Mutating a nanobody against a mite fatty acid-binding protein

The binder covers a largely hydrophobic helical patch, and the loops beside it, on a fatty acid-binding protein from the mite Tyrophagus putrescentiae.

Target sequence: MVQLNGSYKLEKSDNFDAFLKELGVNFVTRNLAKSASPTVEVIVDGDSYTIKTSSTLKNSEIKFKLGEEFEEDRADGKKVQTSVTKEGDNKLVQVQKGDKPVTIVREFSEEGLTVTATVNGVTSVRFYKRQ

Starting nanobody sequence: QVQLQESGGGLVQAGGSLRLSCAASGRTISDYIMGWFRQAPGKEREFVAAISSSGDIIYDADSVKGRFAISRDNAKNTVYLQMNSLKPEDTAVYYCAAIAELSGNNPGPQKYYWGQGTQVTVSS

Structure prediction before any mutation:
Amino acid sequence: MVQLNGSYKLEKSDNFDAFLKELGVNFVTRNLAKSASPTVEVIVDGDSYTIKTSSTLKNSEIKFKLGEEFEEDRADGKKVQTSVTKEGDNKLVQVQKGDKPVTIVREFSEEGLTVTATVNGVTSVRFYKRQ
Amino acid sequence: QVQLQESGGGLVQAGGSLRLSCAASGRTISDYIMGWFRQAPGKEREFVAAISSSGDIIYDADSVKGRFAISRDNAKNTVYLQMNSLKPEDTAVYYCAAIAELSGNNPGPQKYYWGQGTQVTVSS
């Protein structure tokens, strides 16, 4: 049984620039992002989740219950409908709807958190080490 | 909505220095990535330098690295570009830009807000 609660620090990043580019993130922001080393904090209380991301670029936070839709704000000021489900004991699957749907799979292990994000067939894999 | 006004441009001899300022109004720049771009006659607008909202991360174009330095003063709502060792090829209209920050959970398209530009002319 893997503990989901914790703090996770970015250690490895693959194809994140291409993923951001596919989302329409401008080249300036993508190049600044290459120097960022975010920390993710996960708080679990029953079926209620809080996921906080902290970096020198921006801090953000989502709160949700499994299976319940909620709104997320985009950097362009638009809102997207999002839901998160749990698969087995160690995997959270987030789907962001909209004109370019995004799937984000968070897989937890003793070593850390692997985040796999896909849009239009472009996949980024980032590993955050458990602190 | 953030509004931007550049100043500090002018005529300078090669090897000289200038400091550009970009005063923001309407919104605090503390929520924005700030940058400088330039456009020479007959050329596309090109990136020069950018600085994160916190000031901790800076990205410079290769053509100006080591010669130009972007900085910000959030308390004065102002961004600067210190330009040293100027070359004739640095001649351009320089534009200040504000860019909404990347959300860690909600990356997506970002809107640019542009200043009016200030002319820099570097003579040989």
């Amino acid at each position: 049984m893997v503990q989901l609660n914790g703090s996770y620090k970015l250690e490895k990043s693959d194809n994140f620039d291409a993923f951001l580019k596919e989302l329409g993130v401008n080249f300036v922001t993508r190049n600044l992002a290459k120097s960022a080393s975010p920390t993710v904090e996960v708080i679990v209380d029953g079926d209620s989740y809080t996921i906080k991301t902290s970096s020198t670029l921006k801090n953000s936070e989502i709160k949700f219950k499994l299976g319940e839709e909620f709104e997320e704000d985009r950097a362009d000021g638009k809102k997207v409908q999002t839901s998160v489900t749990k698969e087995g004991d160690n995997k959270l699957v987030q789907v962001q709807k909209g004109d370019k749907p995004v799937t984000i799979v968070r897989e937890f292990s003793e070593e850390g958190l692997t985040v796999t994000a896909t849009v239009n067939g472009v996949t980024s894999v980032r590993f955050y080490k458990r602190q | 909505q953030v509004q931007l006004q550049e100043s500090g441009g002018g005529l300078v001899q090669a090897g000289g220095s200038l400091r550009l300022s970009c005063a923001a109004s309407g919104r605090t720049i503390s929520d924005y990535i700030m940058g400088w771009f330039r456009q020479a006659p007959g050329k596309e607008r090109e990136f020069v330098a950018a600085i994160s909202s916190s000031g901790d991360i800076i990205y410079d174009a290769d053509s100006v690295k080591g010669r130009f330095a972007i900085s910000r003063d959030n308390a004065k709502n102002t961004v600067y570009l210190q330009m040293n060792s100027l070359k004739p090829e640095d001649t351009a209209v320089y534009y200040c830009a504000a860019i909404a920050e990347l959300s860690g959970n909600n990356p997506g398209p970002q809107k640019y807000y542009w200043g009016q530009g200030t002319q820099v002319t570097v003579s040989s």

Residues are numbered sequentially along each chain, not by an antibody scheme. At the start, the binder's I33, F47, I57 and Y59 rest against the target's helical stretch from F27 to S35, while its CDR3 loop meets target L23, V25, N26, T29 and L57. All structures and binding changes here are computed, not measured. Each mutant is compared with the parent, the best design up to that point.

1. S52→K + P109→M on the target: probable severe impairment. In the parent, S52 in CDR2 only grazes target L32, T56 and L57, and P109 in CDR3 lies lightly against target L23, G24, R74 and D76. The mutant cannot be placed with confidence, so its contacts offer no explanation. Crowding by lysine and loss of proline's stiffness are both possible.

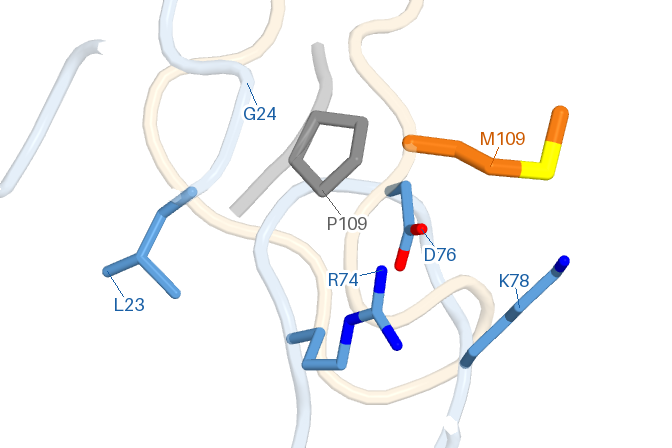
P109→M near target L23, G24, R74 and D76, with the mutant laid onto the parent's pose; in close-ups the old side chain is gray, the new one orange and target residues blue. In every panel, a dashed line is a polar contact in that particular model; the text goes by what most predictions agree on, which may be fewer bonds.

2. The Q110→D change seems to help predicted binding. In CDR3, glutamine hydrogen-bonds to target T29 and to both the side chain and backbone of target N26. Aspartate keeps the T29 and backbone bonds, while binder Y59 gains contact with target V28 and L32. A short, negatively charged acceptor may suit this spot at the start of a helix, where backbone NH groups are often available. This mutant becomes the parent.

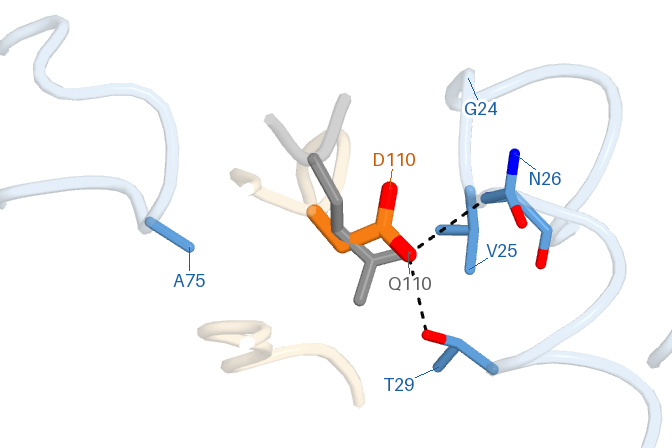
Q110→D beside target V25, N26 and T29.

3. Should the binder carry I58→T, its predicted affinity for the target will hold about steady. Either side chain at this CDR2 position merely brushes target L32, which probably explains why trading a hydrophobic residue for a polar one matters little. The parent stays.

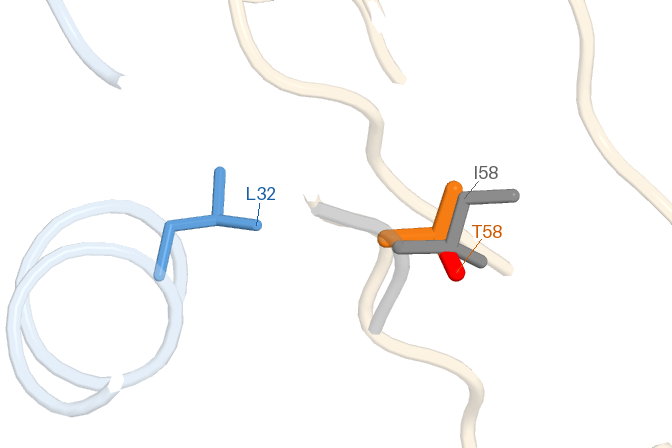
I58→T near target L32.

4. I33→V + L102→E + D110→W + Y112→W on the target: probable heavy impairment. The binder shifts. In CDR1, valine still reaches target L32 but loses T29, and E102 remains as peripheral as the leucine was. Both tryptophans lie against target N26, without the hydrogen bonds that D110 and Y112 made in that area. Bulk seems a poor substitute for those bonds, though no single mutation can be blamed.

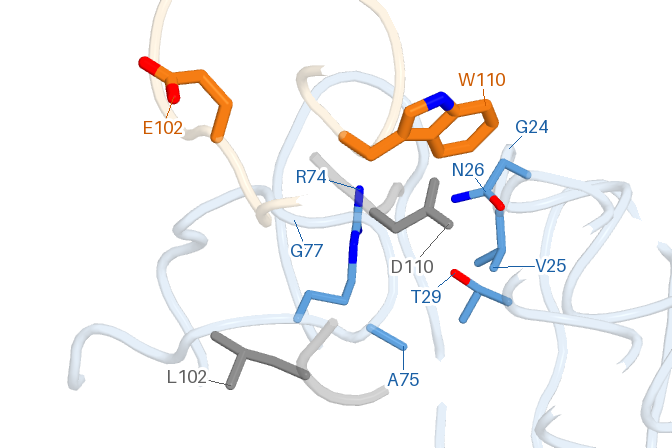
D110→W and L102→E with target V25, N26, T29, A75 and G77.

5. The I58→T + E101→L + L102→W + N105→D change seems to improve predicted binding. In CDR3, L101 adds target L57 and K58 to glutamate's contact with T29. Where leucine hardly reached the target, W102 fits against its V25, T29 and K58 and forms a backbone hydrogen bond to K58. D105 trades hydrogen bonds with target T53 and S60 for contact with target I62 and a salt bridge to target R106. T58 still only skims target L32 and was neutral alone, so the gain probably comes from the added packing and charge pairing in CDR3. All four mutations pass into the new parent.

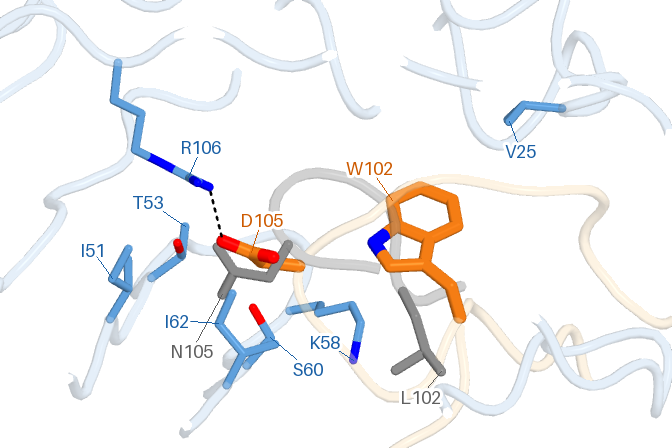
N105→D and L102→W among target V25, K58, S60, I62 and R106.

6. Should the binder carry S53→M + A100→K, its affinity is predicted to rise. Methionine in CDR2 gives up serine's hydrogen bond to the backbone of target L57 and only brushes that residue. Lysine in CDR3, like alanine before it, makes just a glancing contact with target A75. The contacts do not explain the gain. Both mutations are carried forward in the new parent.

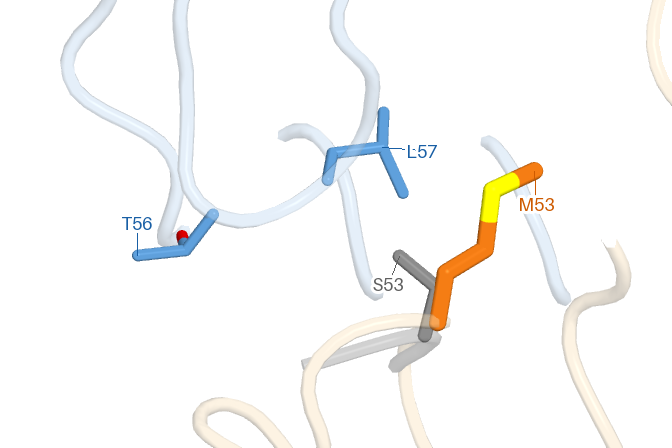
S53→M beside target T56 and L57.

7. S54→E + Y59→G + P107→R + G108→Q on the target: probable major impairment. The binder moves, and glycine leaves little of the contact that Y59's ring made with target F27, V28, N31 and L32. E54 loses serine's hydrogen bond to the backbone of target T56. R107 gives up proline's packing on target L20 and L23 and its backbone bond to R74, and Q108 finds no stable partner. The lost hydrophobic cover is a plausible cause, among several.

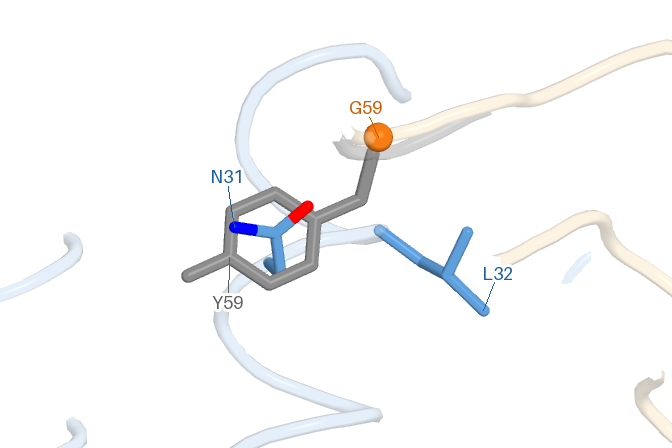
Y59→G near target N31 and L32, with the parent laid onto the mutant's pose.

8. The I51→V + I57→L + K100→N + G108→R change seems to hurt predicted binding badly. In a shifted pose, the binder's new leucine keeps target S35, A36 and T56 but swaps target L32 for L57. V51 stays marginal, while N100 and R108 make no lasting contact. Binder W102 and S103 also lose backbone bonds to target K58 and D73. These modest substitutions may together disturb how the loops sit.

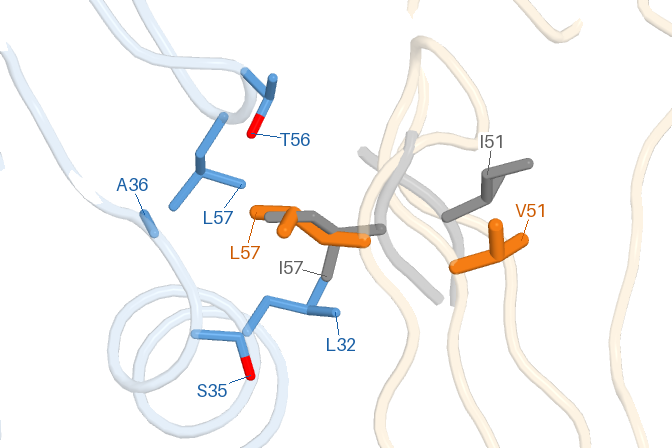
I57→L and I51→V with target L32, S35, A36, T56 and L57.

9. Should the binder carry S52→N + D56→E + G104→Y + P107→G, its predicted affinity will fall sharply. N52 gains a hydrogen bond to the backbone of target T56, but E56 loses aspartate's contact with that residue. In CDR3, Y104 lacks glycine's backbone bonds to target K58 and S60, and G107 gives up proline's fit against target L20 and L23. One new bond apparently cannot offset these losses.

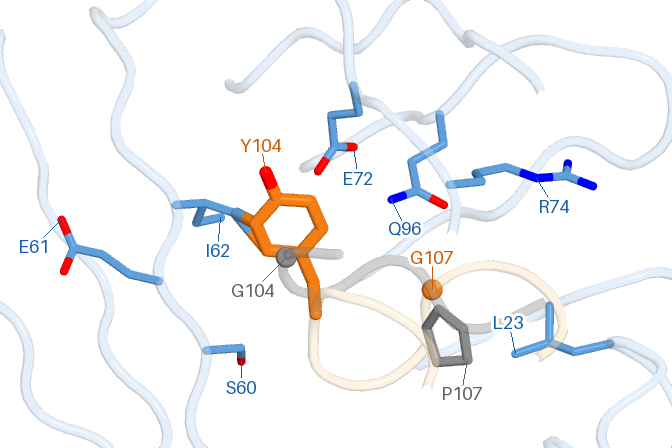
G104→Y and P107→G with target L23, S60, R74 and Q96.

10. G108→D + Y112→K on the target: probable large impairment. Tyrosine both rests on target N26 and hydrogen-bonds to it, whereas lysine does neither. D108 loses even glycine's light touch on target L23, V25 and R74. The binder shifts, and its Y59 leaves target V28 and L32. Either the missing ring or a side chain at position 108 could be responsible.

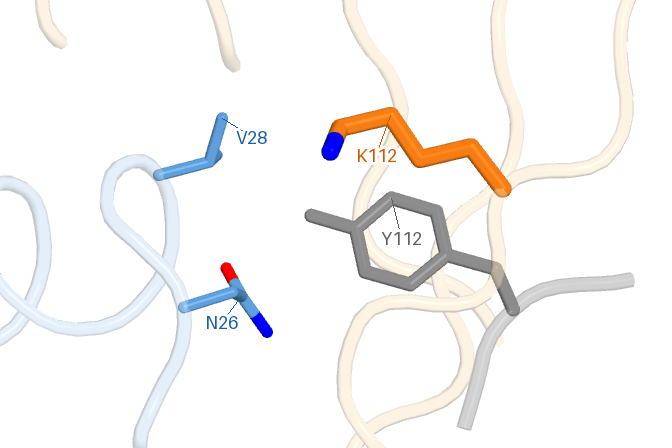
Y112→K near target N26 and V28.

11. The G104→P change seems to weaken predicted binding. Proline rests against target T53, but glycine's backbone bonds to target K58 and S60 disappear, and binder I33 and I57 lose contact with target T29 and L32, respectively. Proline has no backbone NH to donate and restricts the chain's shape, so it probably cannot follow glycine's path. Made alone, this mutation shows that position 104 matters in the predictions.

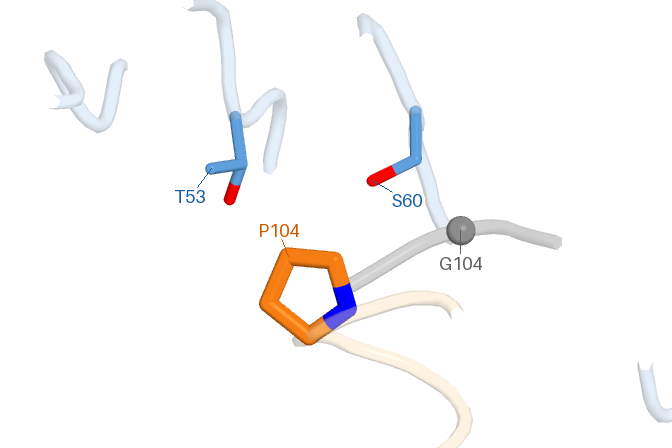
G104→P near target T53 and S60, with the parent laid onto the mutant's pose.

12. Should the binder carry L101→F + W102→F + S103→T + G104→P, its affinity is expected to fall. CDR3 rearranges its contacts: F101 reaches target L20, V25, T29 and L57, while F102 keeps target K58 and moves toward D73, R74 and A75. The hydrogen bonds from binder positions 102 to 104 to target K58, D73 and S60 are all lost. Since G104→P is unfavorable alone, the other mutations may be harmless, but they do not rescue it.

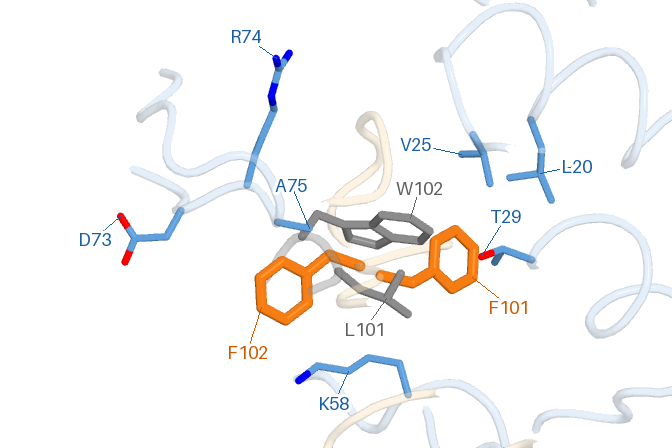
W102→F and L101→F among target L20, V25, T29, K58 and R74.

13. D110→Q on the target: probable impairment. Restored glutamine keeps the bonds to target T29 and the N26 backbone, packs more widely and adds a backbone bond to target G24. However, binder Y59 loses target V28, and binder L101 loses target T29. Aspartate is thus preferred in two different parents, perhaps because its shorter side chain seats the rest of the binder better. More local contacts need not mean a better design.

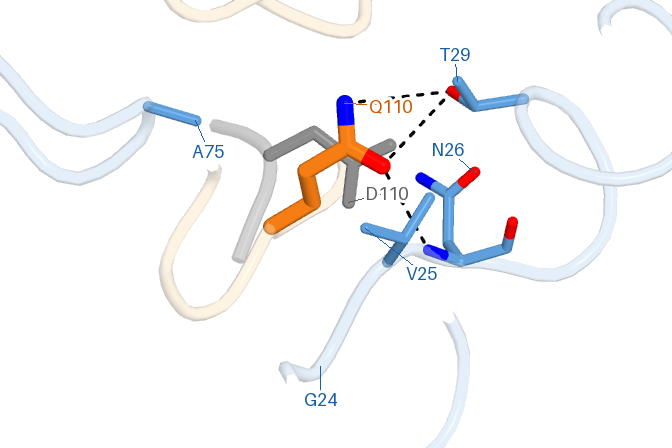
D110→Q beside target G24, V25, N26 and T29.

14. The G104→S change seems to hurt predicted binding severely. Serine gains a hydrogen bond to target E72, but the bonds to target K58 and S60 vanish, as does the backbone pairing of binder S103 with target D73. Tyrosine and proline also lost the K58 and S60 bonds. With even a small side chain unfavorable, the loop probably needs the tight fit or backbone angles that glycine allows.

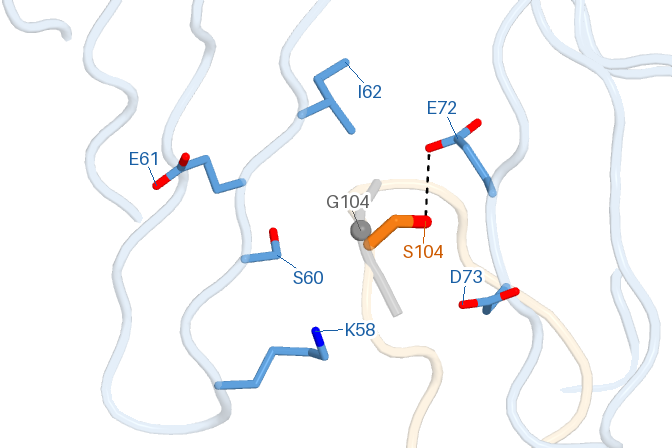
G104→S among target K58, S60, E72 and D73.

15. Should the binder carry S103→Y + D105→I + P109→I + Y112→F, its predicted affinity will drop steeply. Y103 lies against target K58 but loses serine's bonds to target D73. I105 forfeits the salt bridge to target R106 and the contacts with target I62 and E72. F112 still touches target N26 but has no hydroxyl to bond with it, and I109 stays peripheral. Together, the results suggest that these polar pairings are worth more than added hydrophobicity.

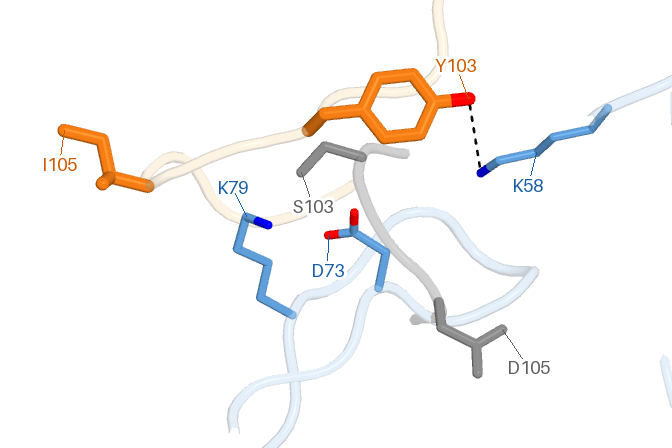
D105→I and S103→Y with target K58, D73 and K79, the parent laid onto the mutant's pose.

The best design overall is mutant 6, which carries S53→M + I58→T + A100→K + E101→L + L102→W + N105→D + Q110→D. Its predicted binding is far better than the starting nanobody's, and its interface is modelled with confidence.

Final sequence: QVQLQESGGGLVQAGGSLRLSCAASGRTISDYIMGWFRQAPGKEREFVAAISMSGDITYDADSVKGRFAISRDNAKNTVYLQMNSLKPEDTAVYYCAAIKLWSGDNPGPDKYYWGQGTQVTVSS

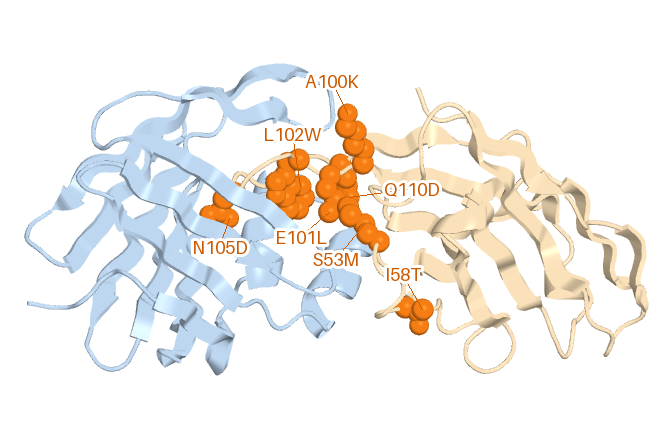
The final complex, with the target pale blue, the binder pale orange and side chains that differ from the start as orange spheres.

The predictions favor hydrophobic and aromatic cover for the target's helical patch. Binder I33, F47, I57 and Y59 share the surface from target F27 to S35, L101 and W102 span target T29 and K58, and P107 meets target L20 and L23. Around target N26 and T29, they favor hydrogen bonding from a short acidic residue at binder position 110 and a tyrosine at 112.

The middle of CDR3 is favored when small or polar: S103 bonds to target D73, G104 to target K58 and S60, D105 pairs with target R106, and binder N106 bonds to target E72, Q94 and Q96. Binder position 58 accepts either isoleucine or threonine.

Single mutations give the firmest guidance, which is to keep G104 and prefer D110 to glutamine. Combined mutations suggest, less certainly, avoiding the loss of Y59 or P107, side chains at position 108, and hydrophobic replacements for the residues that bond to target N26, D73 and R106.